# A nanobody against a Eubacteriales TIR domain-containing protein

The starting design is a nanobody that meets its target, a TIR domain-containing protein from Eubacteriales, with all three CDR loops and part of its framework.

Target sequence: MAGDYLRRRIFISYTLRDNELTIEILSRLKGMLQLLGIETFIDIIDNRTSKEHQKRLYKWLTDADYLYLIETTKTYYSPWVKKELDFANRLNIPIIKVSLHDIKYFLAHPINMTVKVIFNNAYEYTTIIN

Starting nanobody: DVQLVESGGGLVQPGGSLRLSCAASESISGINRLAWYRQGPGEQRELVAVIRRRSPPAYADSVKGRFTISRDNAKNMVYLLMSNLRPEDTAVYYCNRDSDAPWGQGTQVTVSS

Computed backbone of the complex, before any changes:
Amino acid sequence: MAGDYLRRRIFISYTLRDNELTIEILSRLKGMLQLLGIETFIDIIDNRTSKEHQKRLYKWLTDADYLYLIETTKTYYSPWVKKELDFANRLNIPIIKVSLHDIKYFLAHPINMTVKVIFNNAYEYTTIIN
Amino acid sequence: DVQLVESGGGLVQPGGSLRLSCAASESISGINRLAWYRQGPGEQRELVAVIRRRSPPAYADSVKGRFTISRDNAKNMVYLLMSNLRPEDTAVYYCNRDSDAPWGQGTQVTVSS
Repeated sequence: MAGDYLRRRIFISYTLRDNELTIEILSRLKGMLQLLGIETFIDIIDNRTSKEHQKRLYKWLTDADYLYLIETTKTYYSPWVKKELDFANRLNIPIIKVSLHDIKYFLAHPINMTVKVIFNNAYEYTTIIN
Repeated sequence: DVQLVESGGGLVQPGGSLRLSCAASESISGINRLAWYRQGPGEQRELVAVIRRRSPPAYADSVKGRFTISRDNAKNMVYLLMSNLRPEDTAVYYCNRDSDAPWGQGTQVTVSS
């Protein structure tokens, strides 16, 4: 596995309100990214405690390398997504937008295609897939 | 894991300037995010400034316009130039990738007349 110098922290911003995105898809995405040495935060999976739920979320977002926005029908109507995007913009955290169709496509295809989509603008990720 | 060693702290009068340095044990050119944090007496550690490879630097509101983060990948260095220092900037300053990576010793900055 790649060492800590290749570590990336990706905050996943999403909504489940439109019944398009599922926890199963999110879990598969997390697992695939973990194989690439990429650490993710997905609130429904990673933030299961009742104590200081929002504080933990924003601490992780503050440390993130990227915010990965999964676009579905009601994404931009979610107040949680809006707050997360506003916070990311204040810290100049790069926002990478992908559709649910793209995610499903990449989960079904070779892992090198997934890396390319997720980190299309990241200079260092071409060395990982090579 | 890359090791990051902070230096350049000291005692300075209000309105003064300091430049903090962070020396890396290996190449930082492959590291996307590097940041300065600080911890004041009795406070939690907080983000001060962050620099990524492809984004403008970002700063905590309390230091905007006064502090400048930079990185020199060729020298494996990260810098924090602090200007117009105030007593509330008194803290131990840390360089790290994120708040979960191992912390160095930090460097003390004390702003006092």

Numbering is sequential along each chain and follows no antibody scheme. CDR1 lies against target Thr62, Asp63 and Asp65, while CDR2 reaches Ala64, the stretch from Leu91 to Ile93, and Glu124. In CDR3, binder Asp98 and Asp100 form salt bridges with a basic patch made of target Arg7, Arg9 and Lys59. All structures and binding outcomes here come from a model, and none has been measured.

Each mutant is compared with the baseline, the best design up to that point.

## 1. N32E/R33K

This pair of CDR1 mutations is predicted to be advantageous. Binder Asn32 hydrogen-bonds to target Asp65, whereas the longer Glu32 rests against Arg8, Asp65 and Tyr66 and hydrogen-bonds to the tyrosine. Lys33 keeps the arginine's bond to the target Asp63 backbone, but loses its salt bridge and its bond to Thr62. Broader contact at position 32 may outweigh these losses, although neither mutation is isolated. Both enter the baseline.

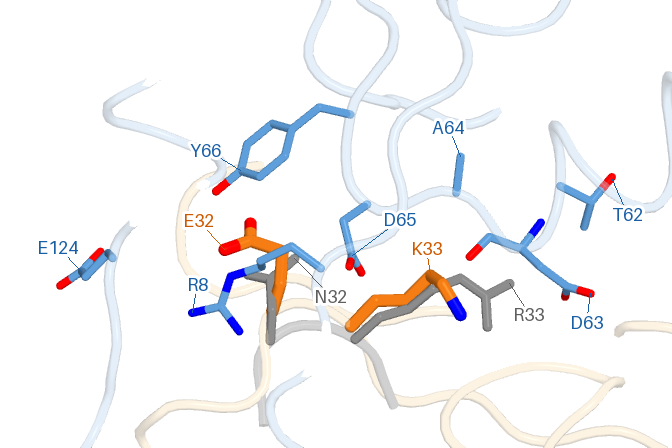
N32E/R33K, with old side chains in gray, new ones in orange, and target residues including Arg8, Asp63, Asp65 and Tyr66 in blue. In every panel, a dashed line is a polar contact in that particular model; the text follows the consensus of the predictions, so the two can differ.

## 2. R52K

The CDR2 mutant R52K scores far below the baseline. Binder Arg52 hydrogen-bonds to the backbone of target Ala64 and Asp65 and lies against Ile93 and Pro94. With lysine, the model cannot place the nanobody reliably. Charge is conserved, so the site probably depends on arginine's flat guanidinium group, which can bridge several backbone carbonyls.

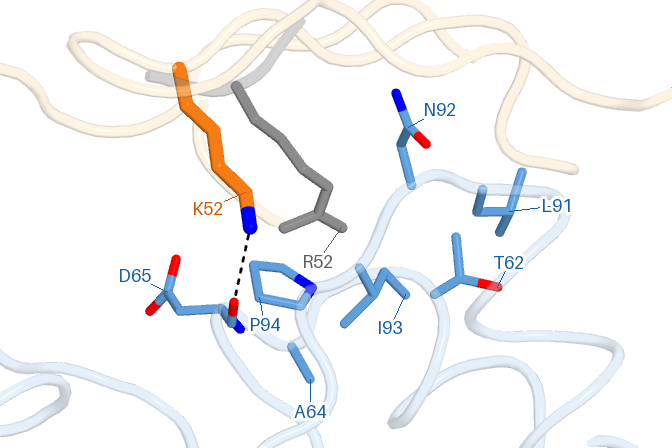
R52K beside target Ala64, Asp65, Ile93 and Pro94.

## 3. G30R

G30R, in CDR1, is predicted to stabilize the complex. Glycine and arginine make the same backbone hydrogen bond to target Arg8, but nearby binder Glu32 gains a salt bridge with that residue. The benefit may therefore be indirect, with the loop settling once its flexible glycine is replaced. Arg30 is carried forward.

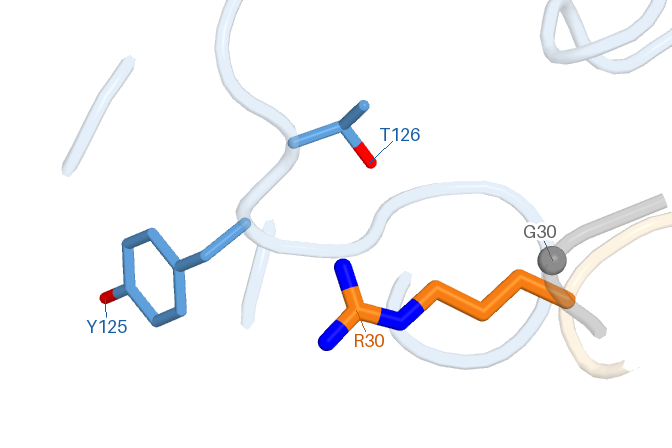
G30R with target Tyr125 and Thr126.

## 4. K33H/P102I

Combining K33H in CDR1 with P102I in CDR3 is predicted to be severely damaging. In the current baseline, Lys33 bonds to the target Asp63 backbone and pairs with Asp65, while binder Pro102 only grazes target Tyr5. The mutant has no dependable binding geometry. A shorter, mostly neutral histidine plausibly suits this acidic patch poorly, but removing the proline could also disturb CDR3.

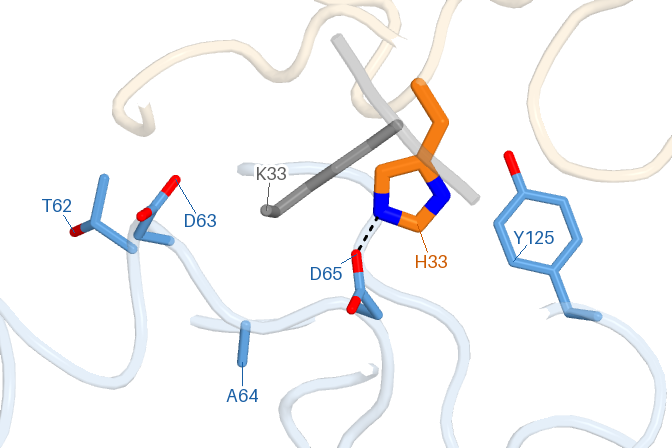
K33H near target Thr62, Asp63, Ala64 and Asp65.

## 5. P56N

P56N, in CDR2, is predicted to be tolerated, scoring about level with the baseline. Proline and asparagine both merely brush target Asn92, which suggests that neither contributes much to recognition. The baseline keeps Pro56.

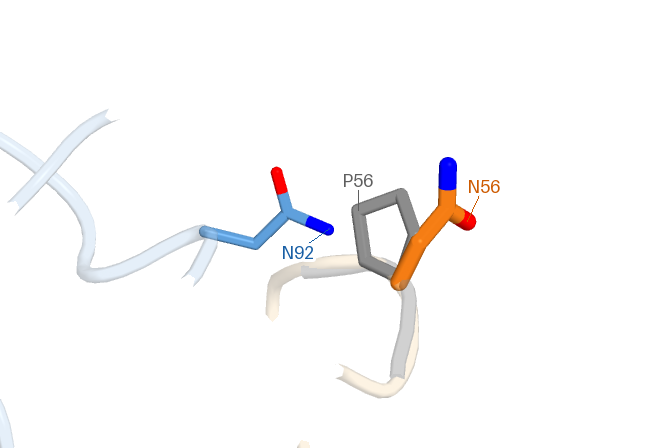
P56N next to target Asn92.

## 6. R52Y/R54Q

The CDR2 double mutant R52Y/R54Q is expected to be a much weaker binder. It removes both Arg52, with its bonds to the target backbone, and Arg54, which hydrogen-bonds to target Tyr66 and pairs with Glu124. No convincing complex emerges. Given R52K, losing Arg52 may be explanation enough, and the share due to Gln54 is unknown.

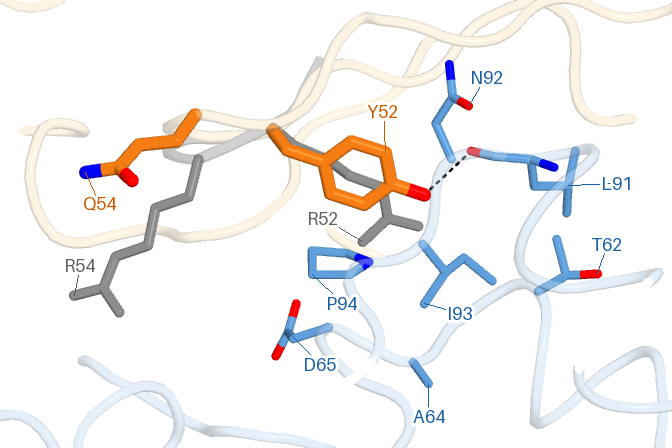
R52Y/R54Q with target Ala64, Asp65 and Leu91 through Pro94.

## 7. E32V

With E32V in CDR1, the design scores far below the baseline. Binder Glu32 links two target strand residues through a salt bridge to Arg8 and a hydrogen bond to Tyr66. Short, nonpolar valine can form neither, a likely reason why the mutant's placement becomes uncertain.

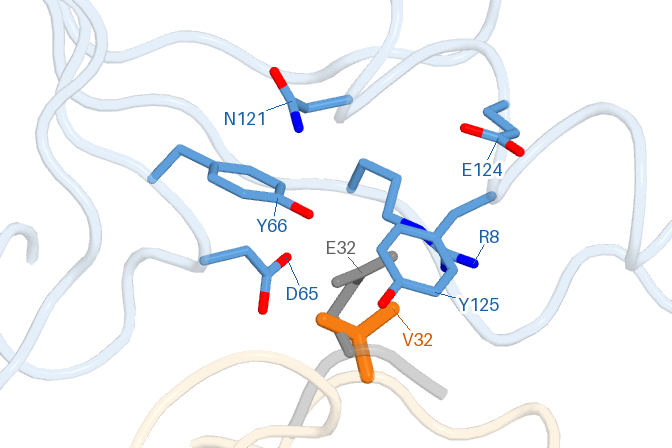
E32V among target Arg8, Asp65, Tyr66 and Glu124.

## 8. E32H/V50M

E32H in CDR1 and V50M in CDR2 are together predicted to destabilize the complex greatly. The model finds no trustworthy arrangement. Histidine can hydrogen-bond but lacks the negative charge that complements target Arg8. Binder Val50 makes only glancing contact with target Leu91, and a larger methionine might crowd its surroundings. Either mutation could contribute.

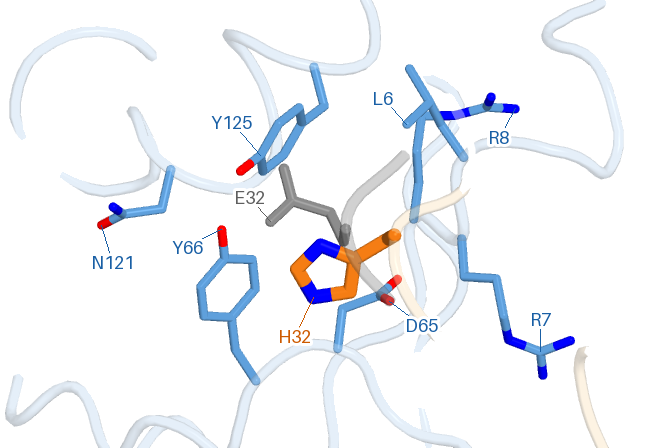
E32H with target Arg8, Asp65 and Tyr66.

## 9. R97V

The CDR3 mutation R97V is predicted to be damaging. Binder Arg97 hydrogen-bonds to the backbone of target Asp4 and Tyr5, in the N-terminal helix, and leans on Tyr5. Valine makes no lasting contact, apparently for want of reach and side-chain donors. Binder Ile31 gains contact with target Leu6, but this does not appear to compensate.

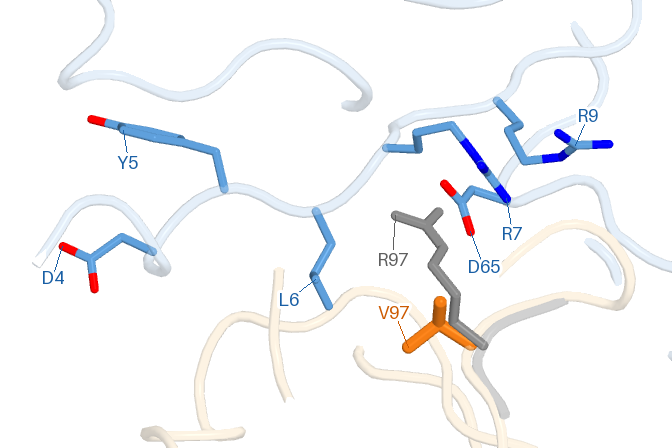
R97V beside target Asp4, Tyr5, Leu6 and Arg7.

## 10. I31R

I31R, in CDR1, scores about the same as the baseline. Isoleucine skims target Tyr5 and Leu6, whereas arginine lies against Tyr5 and hydrogen-bonds to its backbone. The contacts do not explain why this brings no gain, and Ile31 stays.

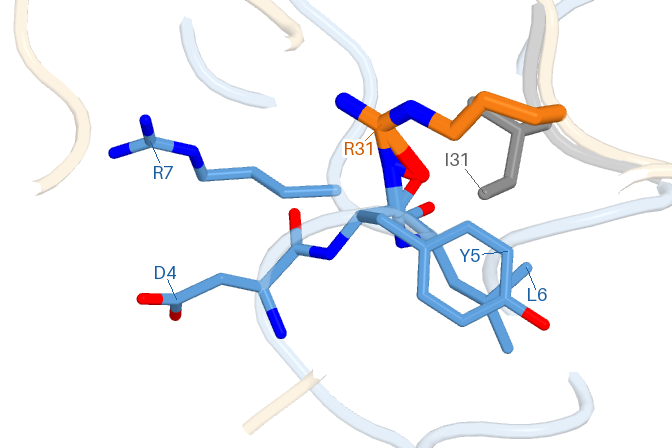
I31R alongside target Asp4 through Arg7.

## 11. E32N/K33A

A much weaker binder is expected from the CDR1 pair E32N/K33A. It removes the charges that join binder Glu32 to target Arg8 and binder Lys33 to target Asp65, and the model settles on no clear binding mode. The starting design docks with Asn32 beside Arg33, hinting that a long, basic residue at 33 matters, though the two effects are not separated here.

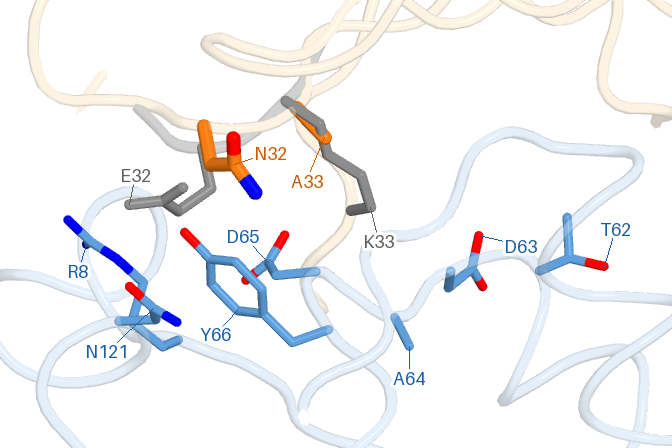
E32N/K33A laid onto the baseline's pose, with target Arg8, Asp63, Asp65 and Tyr66.

## 12. R97E

The charge reversal R97E, in CDR3, is predicted to be severely damaging. Glutamate cannot donate arginine's hydrogen bonds to the backbone of target Asp4 and Tyr5, and the nanobody no longer docks reliably. Since neutral valine costs less, repulsion from target Asp4 or the binder's own Asp98 and Asp100 may add to the penalty.

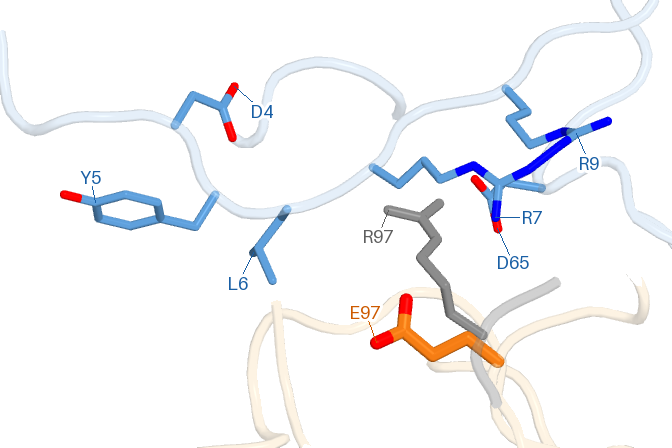
R97E near target Asp4, Tyr5, Arg7 and Arg9.

## 13. A58Y

A58Y, in CDR2, scores above the baseline. Alanine contacts only target Leu91, while tyrosine covers both Arg90 and Leu91 on the same helix. Binder Arg54 and Ser55 also gain packing against target Tyr66 and Pro94, respectively, although framework Tyr37 and Leu47 lose their contacts with target Asp63 and Thr62. The closer fit of CDR2 seems to outweigh those losses, and Tyr58 joins the baseline.

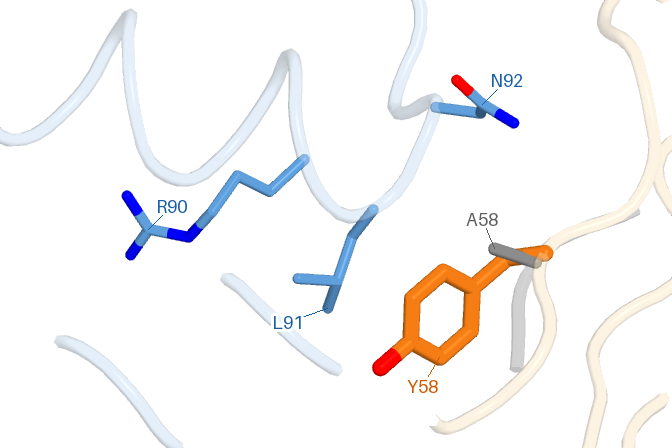
A58Y with target Arg90, Leu91 and Asn92.

## 14. R52N

R52N, in CDR2, is predicted to destabilize the complex sharply. Binder Arg52 now bonds to the backbone of target Ala64, Asp65 and Asn92, whereas asparagine scarcely reaches Asn92 and Pro94. The nanobody shifts: its Lys33 gains bonds to the target backbone at Thr62 and Ala64, but its Val2 and Ile31 leave target Tyr5, and its Arg30 releases Arg8. Arginine at 52 thus appears to position the wider interface.

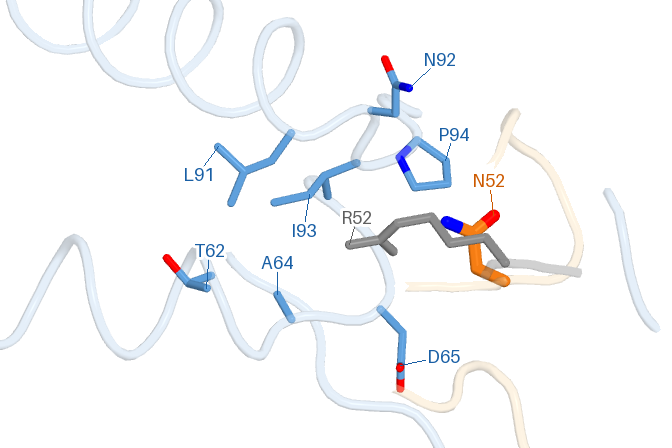
R52N among target Ala64, Asp65, Asn92 and Pro94.

## 15. R30S/Y58S

R30S/Y58S, spanning CDR1 and CDR2, is expected to be a weaker binder. In this baseline Arg30 touches target Leu6 and pairs with Glu124, besides its backbone bond to Arg8, and Ser30 holds none of these. Ser58 retains contact with target Leu91 and bonds to its backbone, but loses Arg90. Binder Ile31 also slips off target Tyr5. Reduced reach at either position could account for the decline.

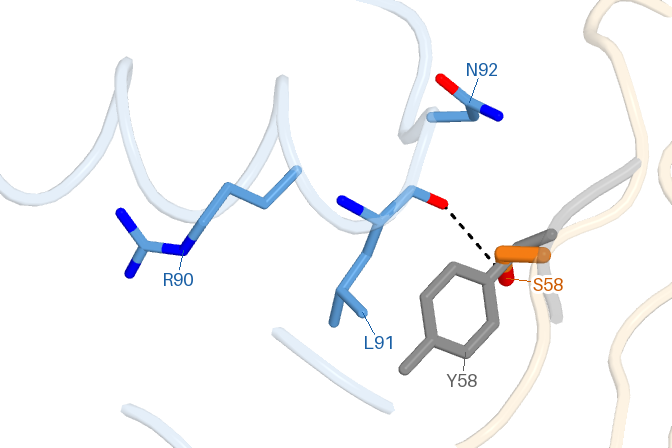
Y58S beside target Arg90, Leu91 and Asn92.

## What the target wants from a binder

The best design is mutant 13, carrying G30R/N32E/R33K/A58Y. It scores far above the starting design, and its interface is predicted with moderate confidence.

Final nanobody: DVQLVESGGGLVQPGGSLRLSCAASESISRIEKLAWYRQGPGEQRELVAVIRRRSPPYYADSVKGRFTISRDNAKNMVYLLMSNLRPEDTAVYYCNRDSDAPWGQGTQVTVSS

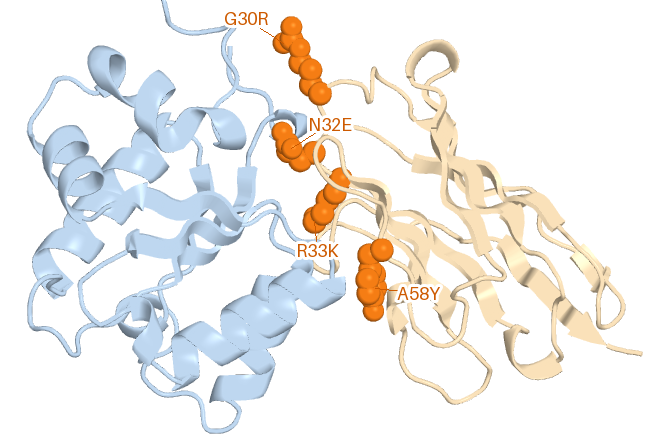
The final complex, with the target in pale blue, the binder in pale orange and the G30R/N32E/R33K/A58Y side chains as orange spheres.

The predictions favor arginine at binder position 52, where it ties together the target loops around Asp65 and Asn92. In CDR1 they favor glutamate at 32, facing target Arg8 and Tyr66, and probably a long, basic side chain at 33, facing Asp63 and Asp65. Arginine is preferred to glycine at 30, and at 97 it reaches the backbone of the target's N-terminal helix. Tyrosine at 58 supplies a broad surface for target Arg90 and Leu91. Binder Asp98, Ser99 and Asp100 maintain polar contacts with target Arg9, Lys59 and Asp63, though no mutant tests them.

Binder positions 31 and 56 each tolerate the one substitution tried. The models disfavor replacing Arg52, even with lysine, removing the carboxylate at 32, and placing a short nonpolar or, especially, an acidic residue at 97.